The target is a tRNA(Ile)-lysidine synthase substrate-binding domain-containing protein from Cellulomonadaceae.

Target sequence: MVVDVRVLAGALDAVRRRALRLAAVQAGCPAGSLHRVHVLALDALVVDWHGQGPVDLPGGVAARRACGRLFLGPAGPEHDGRQER

Starting nanobody, numbered sequentially along the chain: EVQLVESGGGLVQTGGSLRLSCTASGSNANLKYMGWYRQVPGTQYELVAGINIGGTTVYEDSVKGRFTISRDNAKNTLYLQMNSLKPEDTGMYYCAGISPSARRWSWGQGTQVTVSS

This is the structural model for those sequences.
Amino acid sequence: MVVDVRVLAGALDAVRRRALRLAAVQAGCPAGSLHRVHVLALDALVVDWHGQGPVDLPGGVAARRACGRLFLGPAGPEHDGRQER
Amino acid sequence: EVQLVESGGGLVQTGGSLRLSCTASGSNANLKYMGWYRQVPGTQYELVAGINIGGTTVYEDSVKGRFTISRDNAKNTLYLQMNSLKPEDTGMYYCAGISPSARRWSWGQGTQVTVSS
């Protein structure tokens, strides 16, 4: 899942964080496991970017930033369509 | 359920080109988010490129300018055009995608790309 950082960076914090949470769920994160710490780590990729590495999310999902865009998707095939565990 | 089948891998020389294809079939084959991953021996899986159904793309820094991800929604097919190939691009390339209704990613079997010096 690809997200344009410029679109998000112009939004109010609450709107941006809600959009990032929805994006993570759409990318395969279990909603019940996705907490504020995960959303804030995602948000740092948008509003506090320092070249940091990928953010690990629940459900074997990772988020990374490249060239002003985020990608949210699996870390690898070992998380291919299965539930956590 | 969606099935993904990759093709187009092979052996090429440094500086060569390959075009990978990934065809989605089965129920709900109109995948909303897709990407190409690779695994180089001795490393973790690496995102190569990602694409949304609307065409917005992202590239891993080491392939940007050399690789182009695209999709043909009418054919349910994802492509990766790989130009100016290097030995470092050697690995197993996987297609991955997620449907609007599913909460999990589907993966292809992988296609081997080998770049000789």

Nothing here has been measured, and all structures and effects on binding are computed.

The first mutant, R104S/S106P, alters the binder's CDR3, where Arg104 rests against target Arg82 and Ser106 grazes target Asp80. Predicted binding is greatly diminished, and no reliable complex emerges. Serine shortens the side chain and proline constrains the backbone, but their effects cannot be separated.

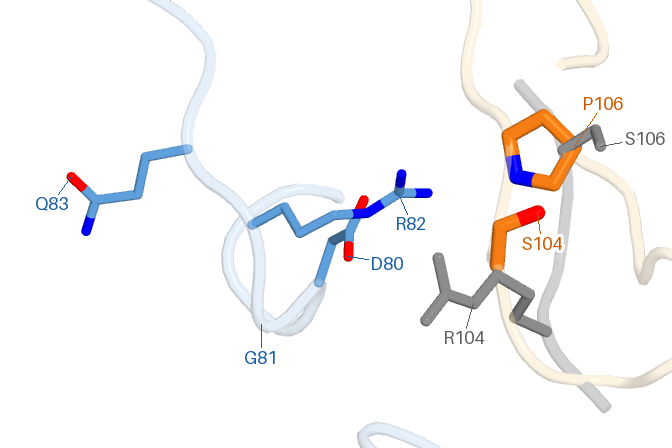
R104S/S106P beside target Asp80 to Gln83, with old side chains in gray, new ones in orange and target residues in blue. Each close-up shows one of several predicted models, with close polar atoms joined by dashes; the text follows the consensus of the predictions, so the two can differ.

In V58W/W105N, the binder gives up CDR2 Val58, which lies against target Val2, Arg69 and Phe71, and CDR3 Trp105, which covers target Gly73 and Pro74 and hydrogen-bonds to the Ala27 backbone. Following these replacements, it is expected to bind far less tightly. Its placement becomes uncertain, perhaps through crowding at 58 or loss of the broad indole ring at 105.

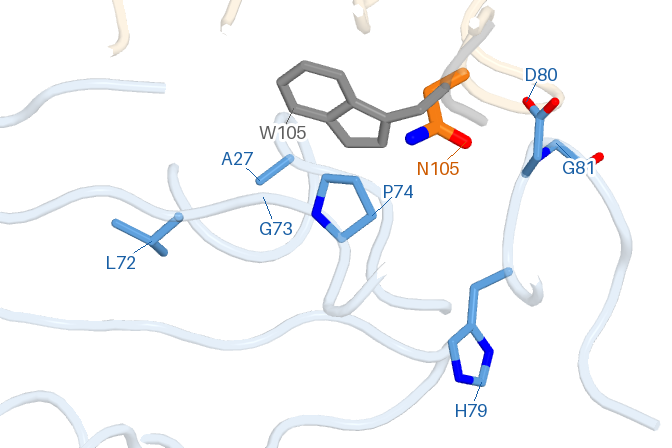
W105N, overlaid on the earlier pose, near target Ala27, Gly73 and Pro74.

T57W/W105T pairs another replacement of Trp105 with one of CDR2 Thr57, whose backbone hydrogen-bonds to target Arg69. The binder bearing them is predicted to engage the target far less tightly than the working design, still the starting sequence. No dependable pose is found, and the removal of Trp105 is again a possible cause.

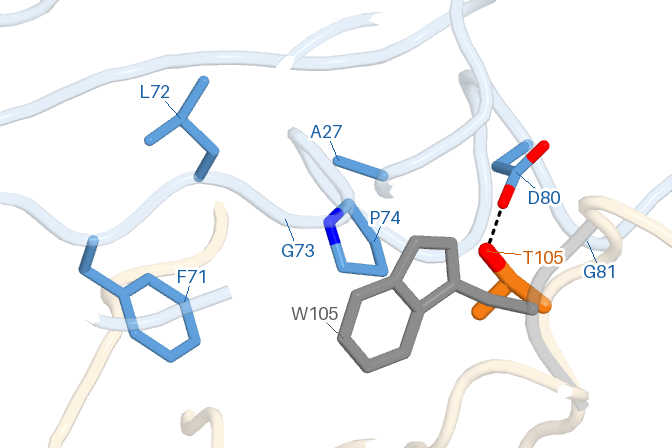
W105T near target Ala27, Gly73 and Pro74.

Y33V/R103K changes CDR1 Tyr33, which contacts target Met1, and CDR3 Arg103, which brushes target Val25, Gln26 and Gly28. In the modelling, the pair appears to boost binding, and it becomes the working design. Val33 reaches target Phe71 as well as Met1, while Lys103 only skims Gly28. A compact hydrophobic residue may suit the Met1 and Phe71 surface, although the credit belongs to both replacements together.

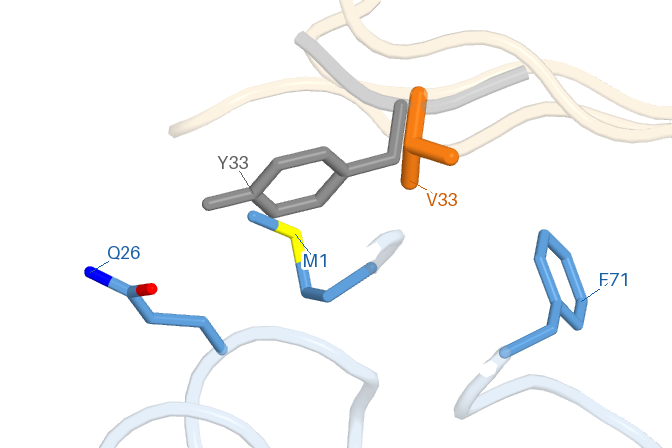
Y33V with target Met1, Gln26 and Phe71.

N52F/T56W places aromatic rings in CDR2, where Asn52 sits against target Val2 and hydrogen-bonds to its backbone, and Thr56 leans on target Arg69. Carrying them, the binder is predicted to bind far worse than the working design, with no credible pose. Phenylalanine cannot supply the side-chain hydrogen bond, and either ring may be too large.

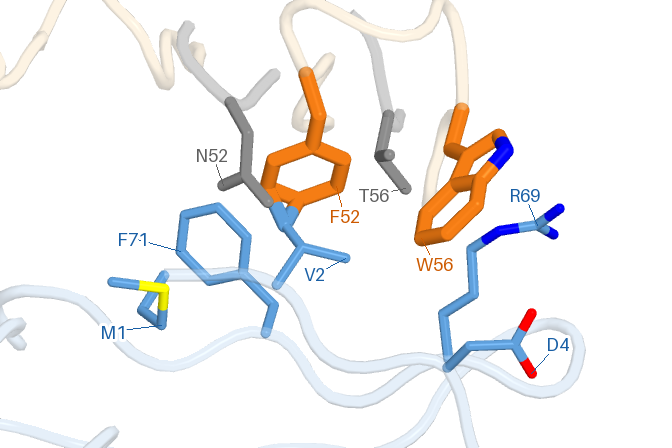
N52F/T56W near target Met1, Val2, Arg69 and Phe71.

Mutant T57S/R104Y trims Thr57, the backbone partner of target Arg69, and replaces Arg104, which in the working design forms a salt bridge with target Glu78. Predicted binding is preserved, and the working design stays as it is. Ser57 keeps the backbone bond and Tyr104 settles against target Arg82, suggesting that the salt bridge is dispensable.

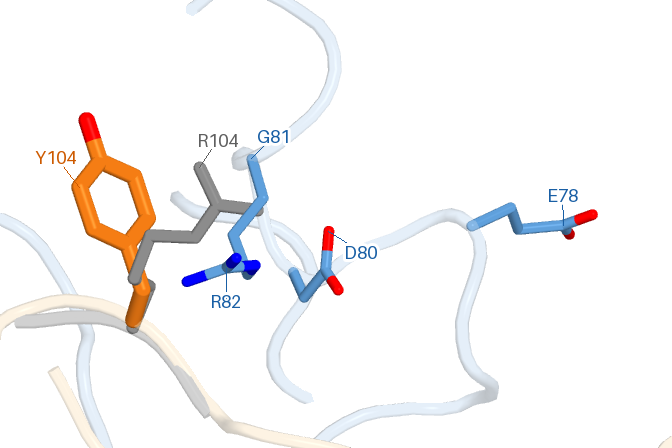
R104Y with target Glu78, Asp80, Gly81 and Arg82.

I98H/W105V changes CDR3 Ile98, in light contact with target Gln26 to Gly28, along with Trp105, the partner of target Ala27, Gly73 and Pro74. Following this change, the binder is expected to bind far less tightly and cannot be placed reliably. Valine is hydrophobic but offers neither the indole's breadth nor its hydrogen-bond donor; the histidine may also contribute.

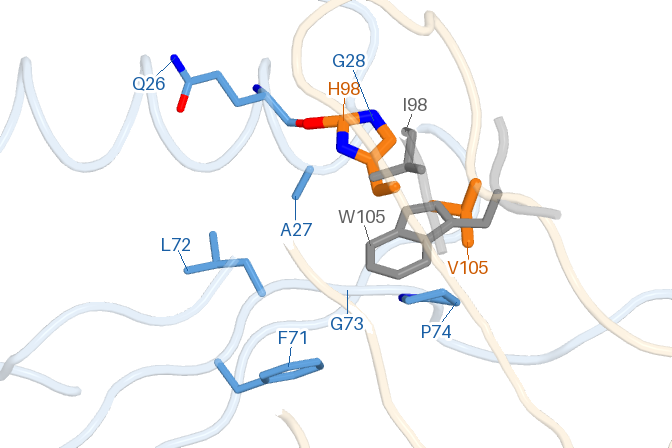
I98H/W105V near target Gln26 to Gly28 and Phe71 to Pro74.

T56D/K103A puts an acid at Thr56, beside target Arg69, and shortens Lys103, which grazes target Gly28. The resulting binder engages the target less tightly than the working design in the prediction. Asp56 does form a salt bridge with Arg69, and Ala103 still skims Gly28. However, binder Asn52 loses its hydrogen bond to target Val2 and binder Val58 loses contact with that residue, which may outweigh the new charge pair.

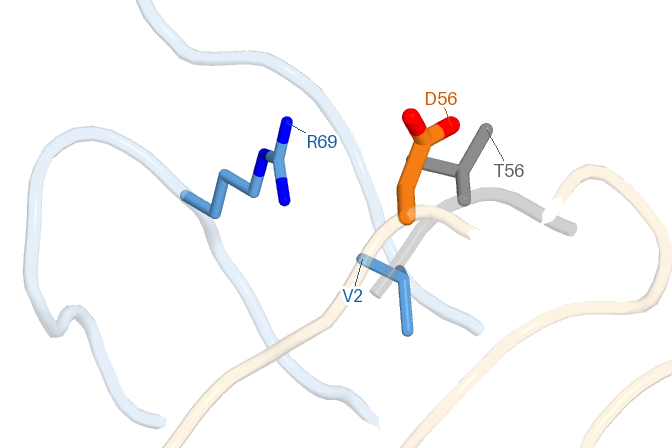
T56D with target Val2 and Arg69.

V33Q/R104S replaces Val33, seated on target Met1 and Phe71, and Arg104, paired with target Glu78. By computation, this appears to compromise binding severely. Gln33 stays on Met1 and hydrogen-bonds to the backbones of target Met1 and Leu72, but leaves Phe71, while Ser104 makes no lasting contact. The added hydrogen bonds seem not to repay these losses.

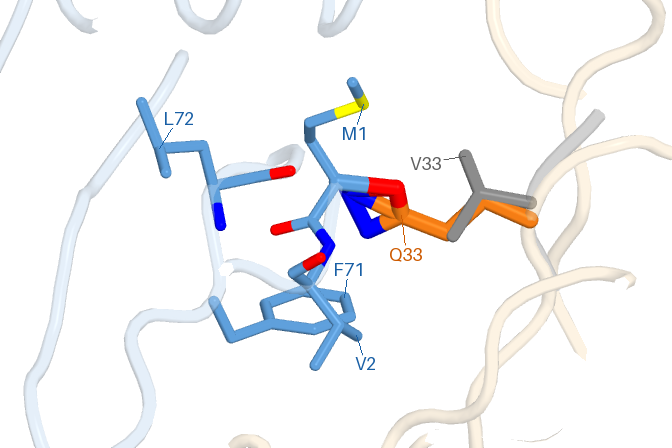
V33Q with target Met1, Val2, Phe71 and Leu72.

N52T/V58S alters Asn52, bonded to the target Val2 backbone, and Val58, which touches target Val2, Arg69 and Phe71. Carrying this pair, the binder is expected to bind far worse than the working design. No trustworthy pose results, plausibly because threonine has less reach than asparagine and serine removes nonpolar surface.

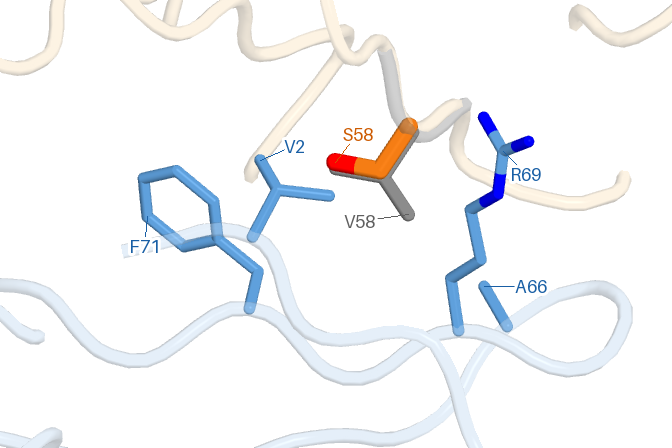
V58S, overlaid on the earlier pose, near target Val2, Ala66, Arg69 and Phe71.

Mutant M34I/R104W exchanges CDR1 Met34, at the fringe of target Phe71, and Arg104, the partner of target Glu78. Predicted binding is diminished. Ile34 has no stable contact, and Trp104 lies against target Arg82 and Arg85. Binder Thr57 and Trp105 gain hydrogen bonds to target Arg69 and Asp80 respectively, but framework Tyr37 no longer rests on target Pro74. That shift may cost more than the new contacts provide.

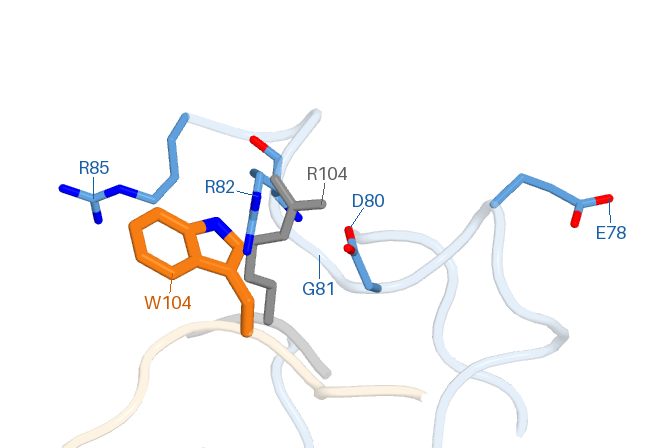
R104W with target Glu78, Asp80, Arg82 and Arg85.

T57L/R104F introduces hydrophobic residues at Thr57, bonded through its backbone to target Arg69, and at Arg104, salt-bridged to target Glu78. Following these replacements, the binder is predicted to bind more tightly, and both enter the working design. Leu57 retains the backbone bond and binder Val58 now also meets target Ala66, while Phe104 has no persistent partner. CDR2 may sit better, but the contacts do not fully explain the gain.

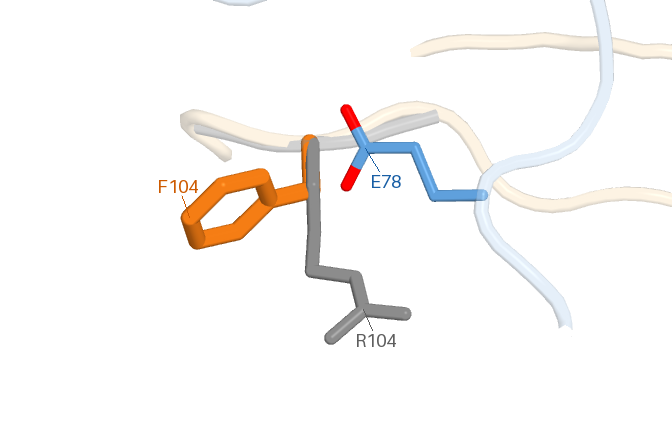
R104F near target Glu78.

V33Y/N52T restores tyrosine at Val33, which touches target Met1, and replaces Asn52, the hydrogen-bond partner of target Val2. The binder bearing them is modelled as engaging the target far less tightly than the working design, with no settled pose. Since the starting design docks with Tyr33, the loss of Asn52 is the likelier cause.

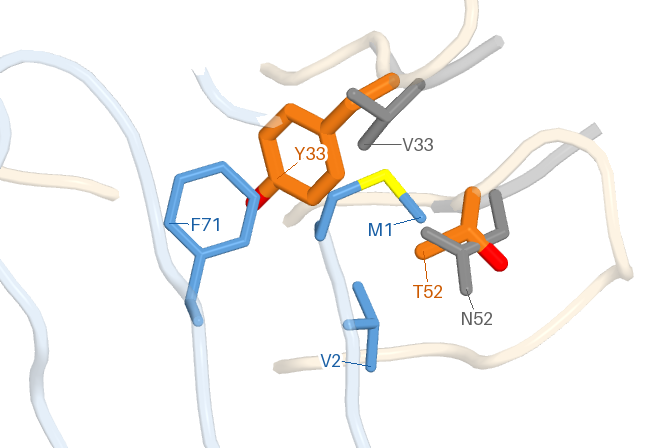
V33Y/N52T, overlaid on the earlier pose, near target Met1, Val2 and Phe71.

V33L/F104I lengthens Val33, next to target Met1, and removes the ring of Phe104, which lacks a regular target contact. In the calculations, this appears to compromise binding heavily. Leu33 still touches Met1 and Ile104 just reaches target Arg82, so the contacts leave the size of the drop unexplained.

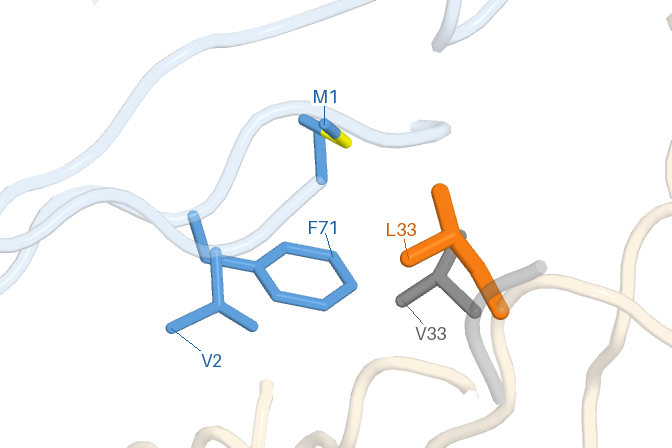
V33L with target Met1, Val2 and Phe71.

K32W/W105I changes CDR1 Lys32, which brushes target Gln26, and Trp105, which spans target Ala27, Gly73 and Pro74. Carrying both, the binder is predicted to bind far worse than the working design and has no reliable placement. Isoleucine, like asparagine, threonine and valine, seems a poor substitute for the indole, although each comes with a second replacement.

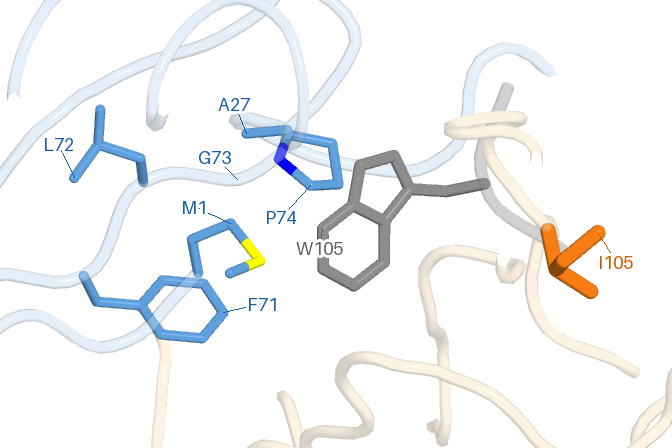
W105I, overlaid on the earlier pose, near target Ala27, Gly73 and Pro74.

Mutant L57A/V58M shortens Leu57, whose backbone bonds to target Arg69, and extends Val58, which lies on target Val2, Ala66, Arg69 and Phe71. Predicted binding is enhanced, and this becomes the working design. Ala57 keeps the backbone bond, and Met58 adds target Arg64 to the existing contacts. A flexible, unbranched side chain probably follows this surface well, including the nonpolar stems of the arginines, though alanine may share the credit.

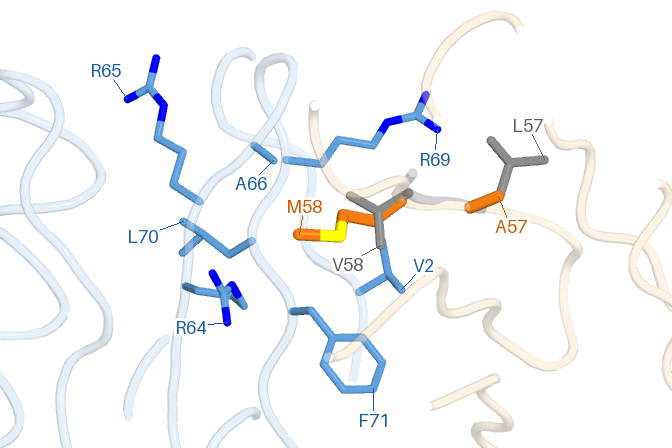
L57A/V58M with target Val2, Arg64, Ala66, Arg69 and Phe71.

V33W/M58L replaces Val33, on target Met1 and Phe71, and Met58, on target Val2, Arg64, Ala66, Arg69 and Phe71. Following this change, the binder is expected to bind far less tightly, and no convincing complex forms. Both positions border Phe71, where a bulky indole or a branched leucine might fit poorly.

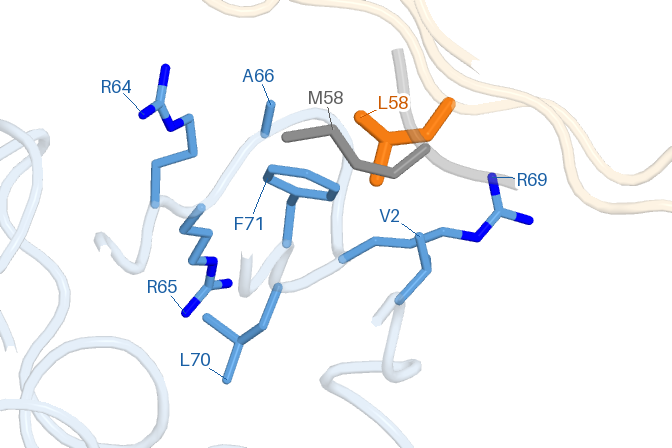
M58L near target Val2, Arg64, Ala66, Arg69 and Phe71.

N52T/A57T places threonine at Asn52 and Ala57, which hydrogen-bond to target Val2 and Arg69 respectively. The binder bearing it is predicted to engage the target far less tightly than the working design. Thr57 keeps its backbone bond, but Thr52 touches Val2 without bonding to it, and binder Lys32 loses its packing against target Gln26. Earlier working designs tolerate Thr57, which points to the loss of Asn52.

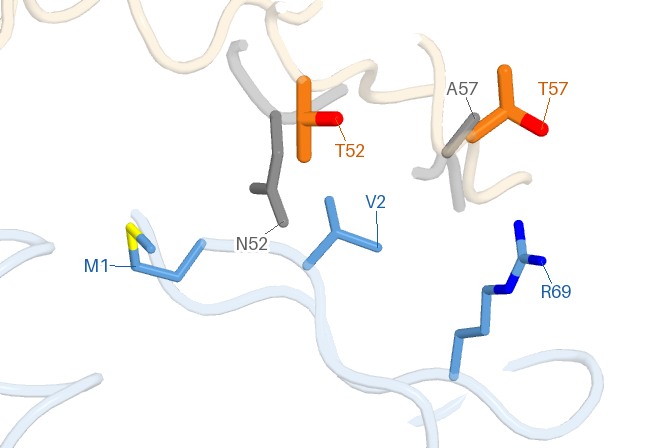
N52T/A57T with target Met1, Val2 and Arg69.

The best design overall carries Y33V/T57A/V58M/R103K/R104F relative to the start. It is predicted to bind far better, with moderate confidence in the modelled interface.

Final sequence: EVQLVESGGGLVQTGGSLRLSCTASGSNANLKVMGWYRQVPGTQYELVAGINIGGTAMYEDSVKGRFTISRDNAKNTLYLQMNSLKPEDTGMYYCAGISPSAKFWSWGQGTQVTVSS

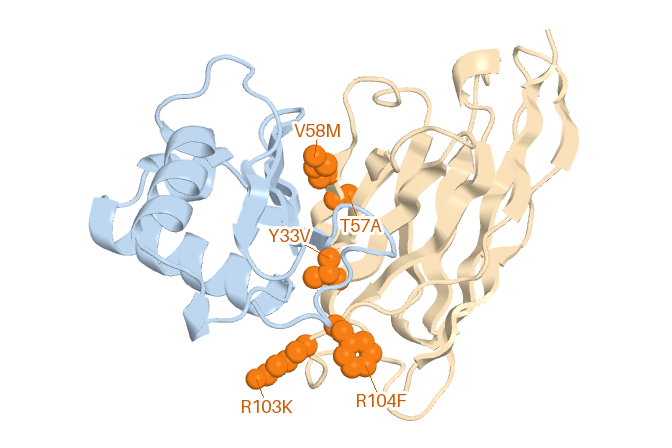
The final complex, with the target in pale blue, the binder in pale orange and side chains that differ from the start as orange spheres.

The predictions favor a binder that covers the target's strand surface with compact or flexible hydrophobic side chains: valine at 33 against target Met1 and Phe71, and methionine at 58 across target Val2, Arg64, Ala66, Arg69 and Phe71. They also favor keeping binder Asn52 for the target Val2 backbone, Thr56 beside target Arg69, and Trp105 for target Ala27, Gly73 and Pro74. Position 57 bonds through its backbone and accepts several small or aliphatic residues. At 104, phenylalanine, which rests on target Arg82 in the final model, or tyrosine can stand in for arginine. The binder's unvaried framework completes the interface, with Tyr37, Tyr45 and Trp107 along target Pro74 to Pro77, and Leu47 on target Arg64 and Phe71.

Because the replacements all come in pairs, single-position preferences remain inferences. With that caution, the predictions argue against replacing Asn52 or Trp105, adding bulky rings to CDR2, enlarging Val33, putting serine or isoleucine at 104, or gaining a polar contact at the expense of the existing fit around target Val2 and Phe71.